# Fitting a minibinder to a methionine-rich face of an SCP2 domain

Methionine is a difficult residue to design against. Its side chain is greasy and flexible, so it accepts many partners but does little to fix their orientation. The site considered here, on an SCP2 domain-containing protein from Chloroflexota, mixes methionines with other nonpolar residues, glutamines and basic side chains. A binder has to cover the oily parts without burying polar groups that it cannot pair.

Target sequence: MSPNIDEMMQRLPTAFDPDRAQGVKADVQFDFTSDGGKKYVVHIAENGCTVEEGEIAAPDATLIASQATYQAVMEGQLNVATAFMTGKLKVKGNMQLMMRFQQIFHRL

Starting minibinder, 70 residues: EEEIEKKVEEIGEKFLNYYKKNPELFDSDSSIEDLFYFFLSLFINLDEIEKHKEIVERIAKKYLEKIKNQ

Backbone model:
């Protein structure tokens, strides 16, 4: 049974923290095609974010993972640092944005 | 504080080894510092990095200079 990545991506805006998004306007490409998934674009602004299915020509950053890897990380079954170090999770482009991305969507 | 300093140094060693094994991922010097901080953020909460900014910056300079001088 494939994970419901579409549902996970659509929930992403609910984790958005506007206090940590000041000065940010960016597009991040999520690419889950390695195991047959879809691509998504996350549009980030100071006052919120939106997620749409599809590809954007010039994203500020790209996150590449299998659906299984992303689900395992989000469910706490796979440590995100381990996923990155083993090549299961790849990030390209603006690294400062991706640091901010973790902060913007990291709520305790 | 001693724990955070030790942890950042351990991560710095992991980054140095990762860089040595994957030099093709570092095509531009302008992104090496940003990549190091992104690498740190995978192991340490960003709030803790900001809380201990001076310690993290000192250690970051140490490891970035090691890469630059190789």
């Amino acid at each position: 049974m494939s994970p419901n990545i579409d549902e996970m991506m659509q929930r992403l805006p609910t984790a958005f923290d506007p206090d940590r998004a000041q000065g940010v306007k960016a597009d991040v490409q999520f690419d889950f095609t390695s195991d047959g998934g879809k691509k998504y674009v996350v549009h980030i602004a100071e006052n919120g974010c939106t997620v749409e299915e599809g590809e954007i020509a010039a994203p500020d950053a790209t996150l590449i993972a299998s659906q299984a890897t992303y689900q395992a990380v989000m469910e706490g079954q796979l440590n995100v640092a381990t996923a990155f170090m083993t090549g299961k999770l790849k990030v390209k482009g603006n690294m400062q944005l991706m640091m901010r991305f973790q902060q913007i969507f990291h709520r305790l | 504080e001693e724990e955070i300093e030790k942890k950042v140094e351990e991560i710095g060693e992991k980054f140095l080894n990762y860089y040595k094994k994957n030099p093709e991922l570092f095509d531009s010097d302008s992104s090496i510092e940003d990549l190091f901080y992104f690498f740190l953020s995978l192991f340490i909460n960003l709030d803790e990095i900001e809380k201990h900014k001076e310690i993290v910056e000192r250690i970051a300079k140490k490891y970035l200079e090691k890469i630059k001088n190789q």

All structures and effects described here are computed predictions, unverified by experiment.

Each round mutates the working design, meaning the best binder so far, and compares the variant with it. Mutations always refer to the binder. The starting sequence has no reliably predicted position on the target.

## Round 1: F38I and L42F

These mutations in the binder's second helix trade an aromatic side chain for a branched one, and the reverse. Neither original residue has a known partner. With both in place, predicted binding is weaker than for the working design. The variant's placement is also uncertain, so contacts offer no explanation.

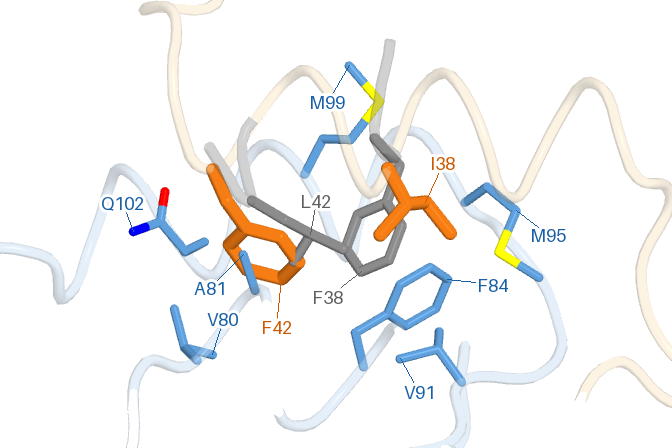
F38I and L42F, with old side chains in gray, new ones in orange and target residues, including A81, F84, M95 and M99, in blue. Dashes in these pictures mark polar contacts in a single prediction; the description keeps to bonds found in a majority of the models.

## Round 2: F38I and D47R

F38I now accompanies a charge reversal in the third helix, where D47 likewise has no assignable contacts. The pair yields a binder expected to grip the target less firmly, again without a dependable pose. Both variants so far contain F38I, but neither isolates it.

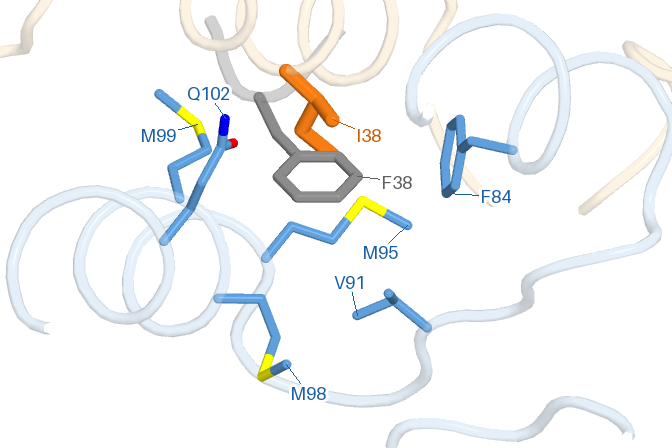
F38I with target residues F84, V91, M95, M98, M99 and Q102.

## Round 3: Y37F and L42Y

In the second helix, whose contacts remain unknown, position 37 loses a hydroxyl and position 42 gains a phenol ring. Carrying these mutations, the binder is predicted to bind less well than the working design. Its orientation is too doubtful to show why.

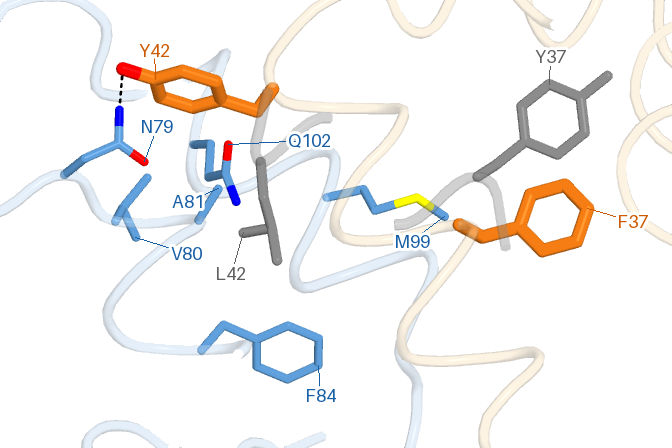
L42Y and Y37F with target residues including V80, A81, F84 and M99.

## Round 4: D34F and F39V

In the same helix, an acid becomes aromatic and a phenylalanine shrinks to valine. Neither can yet be matched to a target residue. The model suggests that the pair loosens binding. Valine generally suits helices poorly, but with no trustworthy complex the cause stays open.

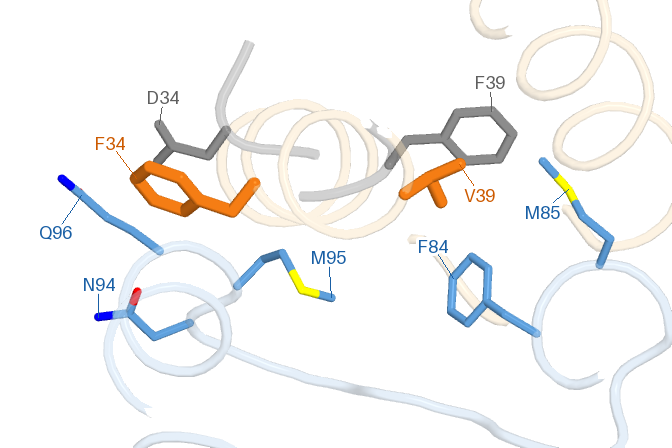
D34F and F39V with target residues F84, M85, N94, M95 and Q96.

## Round 5: Y37I

Y37, still without an identified partner, is replaced by a smaller, nonpolar side chain. With Y37I in place, predicted binding is about the same, and the mutation is not kept. A tie between two poorly placed binders says little about what the position needs.

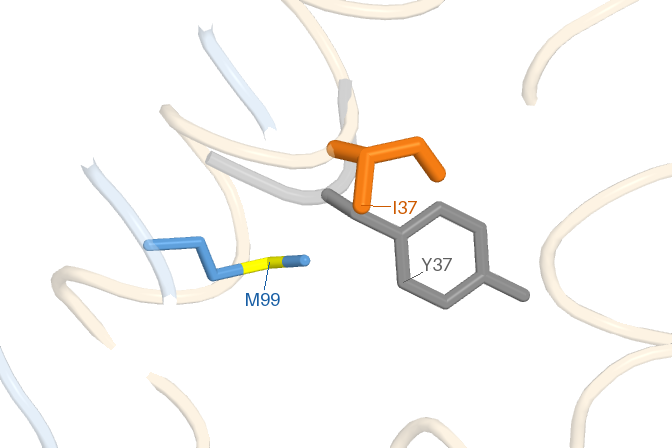
Y37I with target residue M99.

## Round 6: D34N and F43Q

Two second-helix residues with undefined contacts become amides, removing a charge and an aromatic ring. This yields a binder computed to hold the target less firmly. It finds no settled position either, and the starting sequence remains the working design.

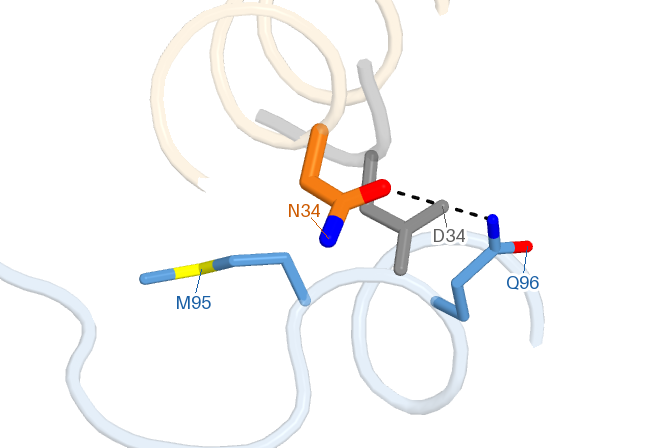
D34N with target residues M95 and Q96.

## Round 7: L25Y

L25 lies in the loop between the first two helices, with no established contact. Carrying L25Y, the binder is improved in predicted binding and becomes the working design.

A credible complex now emerges. Y25 donates or accepts a hydrogen bond at the backbone of target V91, a strand residue, and rests against target M95. Tyrosine offers both a polar tip and a nonpolar ring, which may suit this border, although seeing a contact does not prove that it causes the gain.

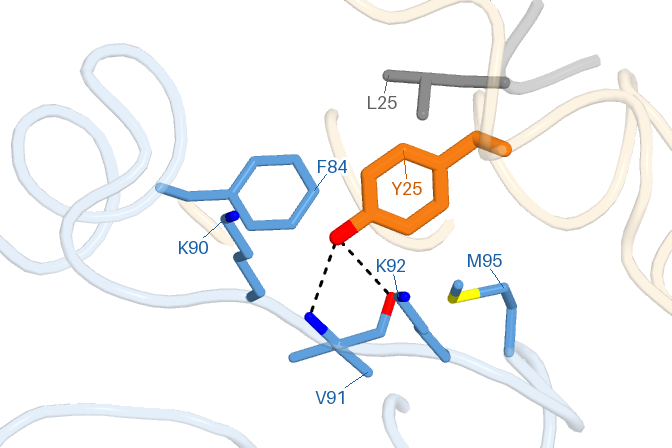
L25Y with target residues F84, K90, V91, K92 and M95.

## Round 8: Y25D

Aspartate replaces the tyrosine that touches target V91 and M95. The modeled complex suggests that Y25D leaves binding about unchanged, and Y25 stays.

D25 makes no lasting contact with the target, so the tyrosine's interactions appear dispensable. The previous gain may owe more to replacing leucine with a more polar loop residue than to any particular contact.

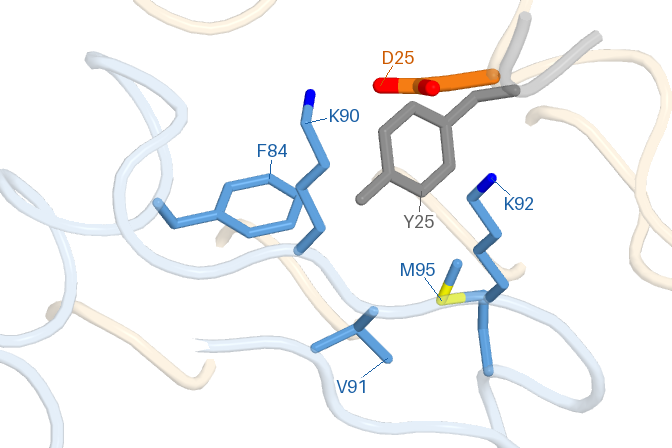
Y25D with target residues F84, K90, V91, K92 and M95.

## Round 9: Y18L and I67V

Y18, in the first helix, lies against target F84 and M85, while I67, in the fourth, has no persistent target contact. With both mutations in place, predicted binding is much stronger, and both join the working design.

L18 keeps the same partners, and V67 stays off the interface. Binder Y25 gives up its hydrogen bond to target V91 and now lies along target M85, T86 and G87. A smaller, wholly nonpolar residue at 18 may fit the greasy patch better and let the loop settle, but its contribution cannot be separated from that of I67V.

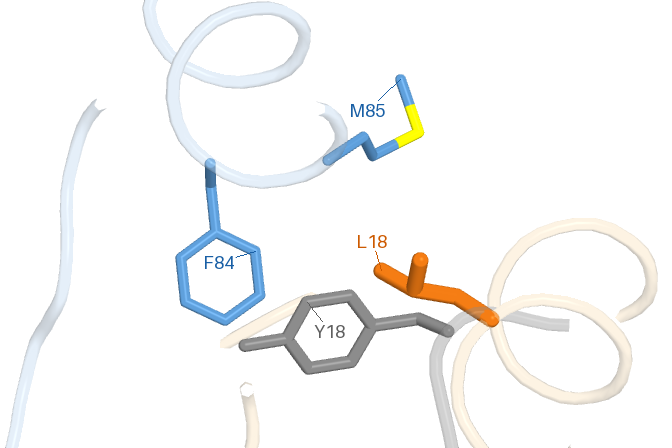
Y18L with target residues F84 and M85.

## Round 10: D34N and S41Y

In the second helix, D34 touches and hydrogen-bonds to target Q96. S41 sits against target M99 and hydrogen-bonds to target Q102. Mutating both yields a binder predicted to grip far less firmly, so neither change is kept.

The variant loses its defined pose. Tyrosine may be too large for the space that serine occupies, asparagine may be a poorer partner for the glutamine, or both.

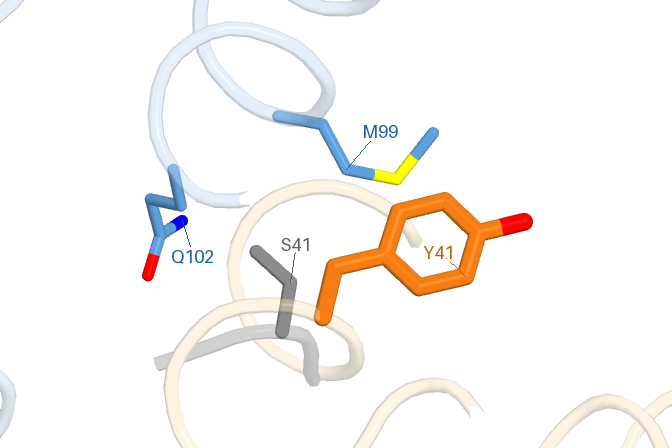
S41Y, with the variant overlaid on the earlier design's pose, beside target residues M99 and Q102.

## Round 11: F26M and L35E

The binder's loop residue F26 contacts target F84, and L35 in the second helix contacts target M95. Carrying F26M and L35E, the binder is severely impaired in predicted binding, and the variant is dropped.

No reliable placement survives. Putting a carboxylate against methionine probably costs hydration without offering a polar partner, and losing the ring at 26 may add to the damage.

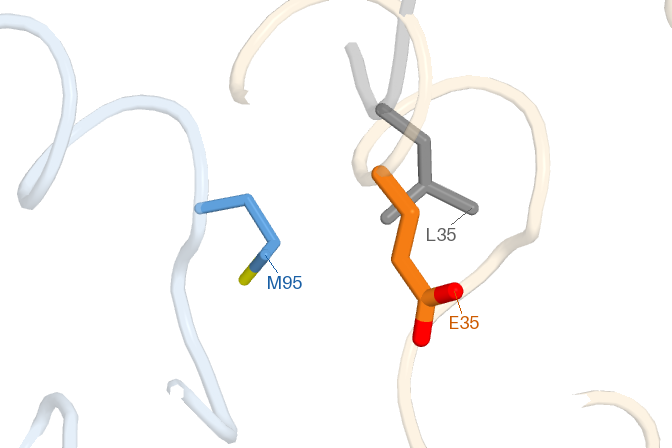
L35E with target residue M95.

## Round 12: L35V and Y37F

L35 leans on target M95, and nearby Y37 on target M99. The modeled complex suggests that these two mutations loosen binding, so they are set aside.

F37 still meets M99, but V35 only grazes M95, and binder D27 loses its hydrogen bond to the backbone of target G93. Valine's shorter reach is a plausible cause, though Y37F may contribute. Together with round 11, this hints that position 35 needs both length and nonpolar character.

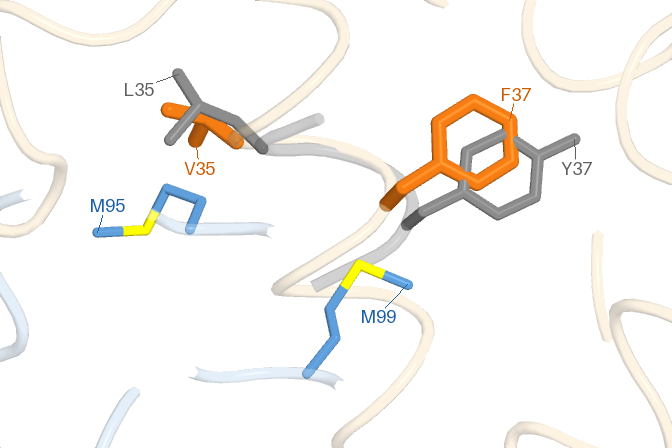
Y37F and L35V with target residues M95 and M99.

## Round 13: Y25R and K53S

Y25 lies along target M85, T86 and G87, whereas K53, in the fourth helix, makes no regular contact. With Y25R and K53S in place, predicted binding is about the same, and the working design stands.

R25 still touches T86 and G87 and forms a hydrogen bond to the backbone of M85. S53 remains uninvolved. Position 25 thus appears tolerant of quite different polar side chains.

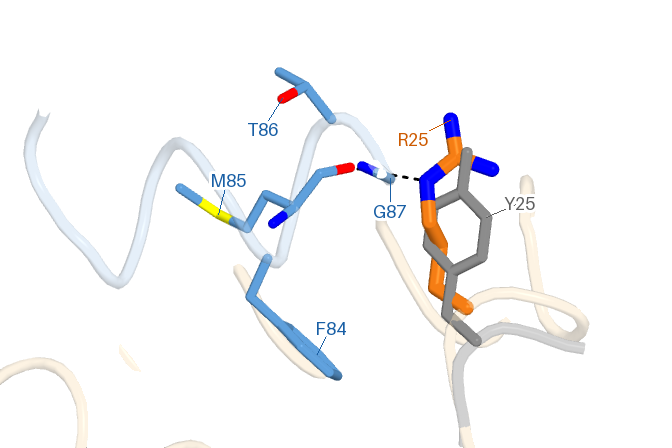
Y25R with target residues F84, M85, T86 and G87.

## Round 14: D27S and D34T

In the binder's loop, D27 contacts target K92 and M95 and hydrogen-bonds to the backbone of target G93. D34 hydrogen-bonds to target Q96. Replacing both acids yields a binder expected to hold on far less firmly, and it is discarded.

S27 merely brushes target V91, K92 and G93, while T34 touches Q96 without the hydrogen bond. Binder S30 also loses its bond to the G93 backbone, and S28 gains one. The aspartates probably help align this polar network, and the substitute bond evidently does not compensate.

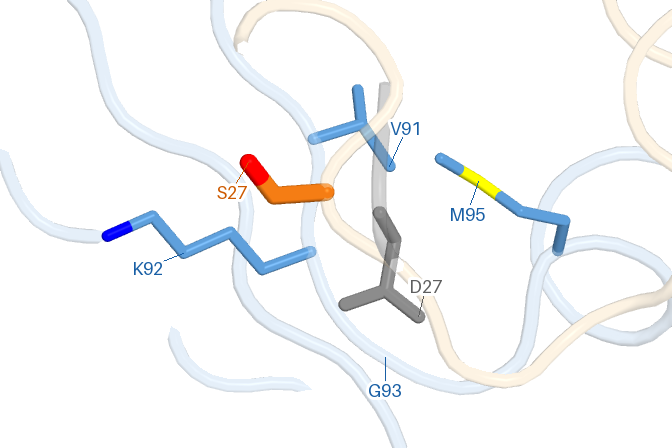
D27S with target residues V91, K92, G93 and M95.

## Round 15: D47M

D47, in the third helix, forms a salt bridge with target R20. Carrying D47M alone, the binder is greatly impaired in predicted binding, so the aspartate stays.

The variant can no longer be placed with confidence. Methionine cannot pair with arginine's charge, which suggests that the salt bridge helps set the binder's orientation. Even on this oily site, more nonpolar surface need not help.

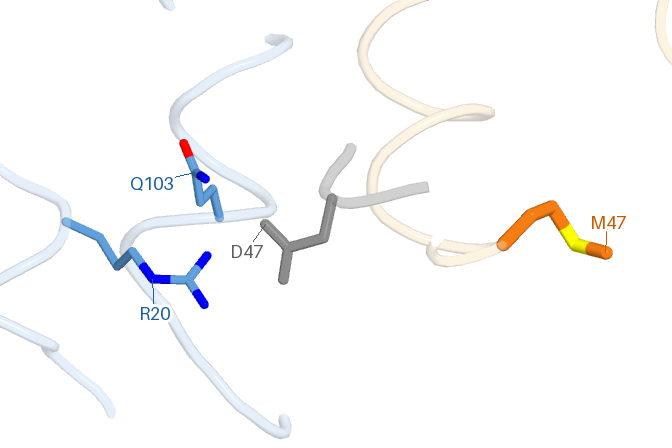
D47M, with the variant overlaid on the earlier design's pose, beside target residues R20 and Q103.

## Round 16: V56A

V56 belongs to the fourth helix and has no sustained contact with the target. The model suggests that V56A loosens binding, and valine is retained.

A56 does not engage the target either, so interface contacts cannot explain the loss. The smaller side chain may weaken packing among the binder's own helices.

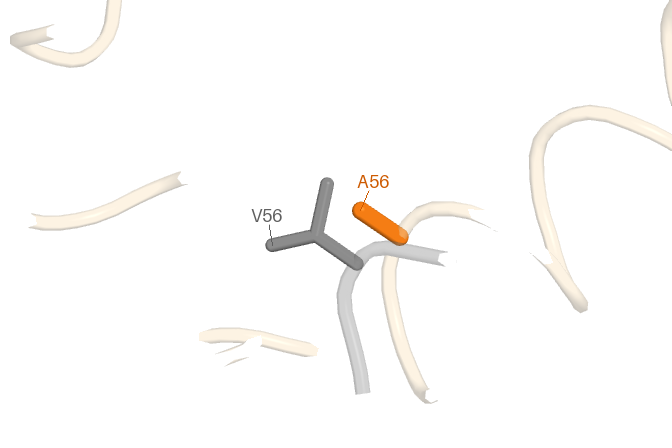
V56A, with no target residue close enough to be drawn.

## Round 17: S28P and E48I

Neither S28 in the loop nor E48 in the third helix keeps a contact with the target. With S28P and E48I in place, predicted binding is stronger, and both enter the working design.

The new residues also lack stable target contacts, so any reason is indirect. Proline may stiffen the loop between binder D27 and S30, and isoleucine removes a negative charge beside binder D47. Either could matter.

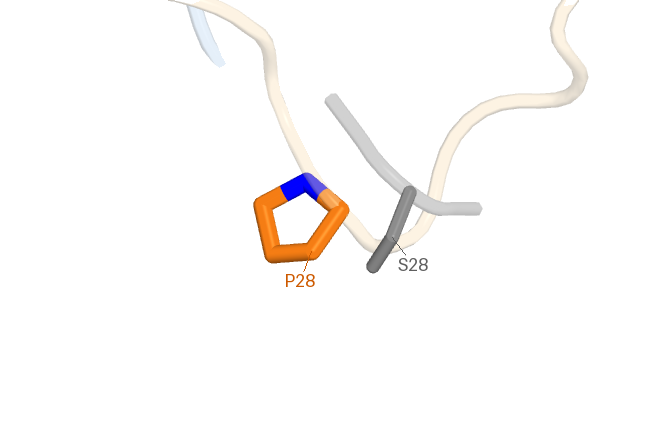
S28P, with no target residue close enough to be drawn.

## The resulting design

The best design carries Y18L, L25Y, S28P, E48I and I67V. It is predicted to bind far better than the starting sequence, with a confidently modeled interface.

Final sequence: EEEIEKKVEEIGEKFLNLYKKNPEYFDPDSSIEDLFYFFLSLFINLDIIEKHKEIVERIAKKYLEKVKNQ

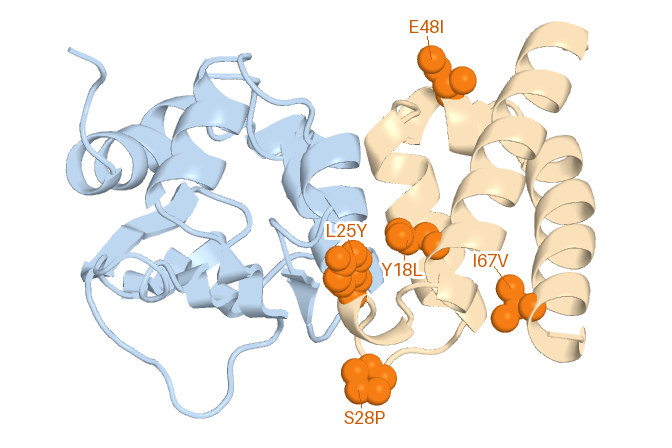
The whole final complex, with the target pale blue, the binder pale orange and side chains that differ from the start as orange spheres.

## What this target wants from a binder

The predictions favor a broad nonpolar center. Binder L18, F26, F39, L42 and F43 together cover target A81, F84 and M85. Binder F38 reaches across target F84, V91, M95, M98 and M99, with L35 on target M95 and Y37 and L46 on target M99. Most of these positions were never mutated alone, so their individual importance is inferred.

Around that center, the predictions favor short, well-matched polar side chains. The clearest case is binder D47, which pairs with target R20 and, in the final complex, hydrogen-bonds to target Q103. Binder D27 and S30 bond to the backbone of target G93, D34 to target Q96, and S41 to target Q102. Position 25 is more forgiving, accepting tyrosine, aspartate or arginine in the backgrounds tried.

The predictions argue against removing the charge at 47 or shrinking V56. Less conclusively, because the mutations came in pairs, they disfavor replacing D27 or D34, enlarging S41, and making L35 shorter or charged. They also favor attention to residues off the interface, which may support the shape that the binder presents to the target.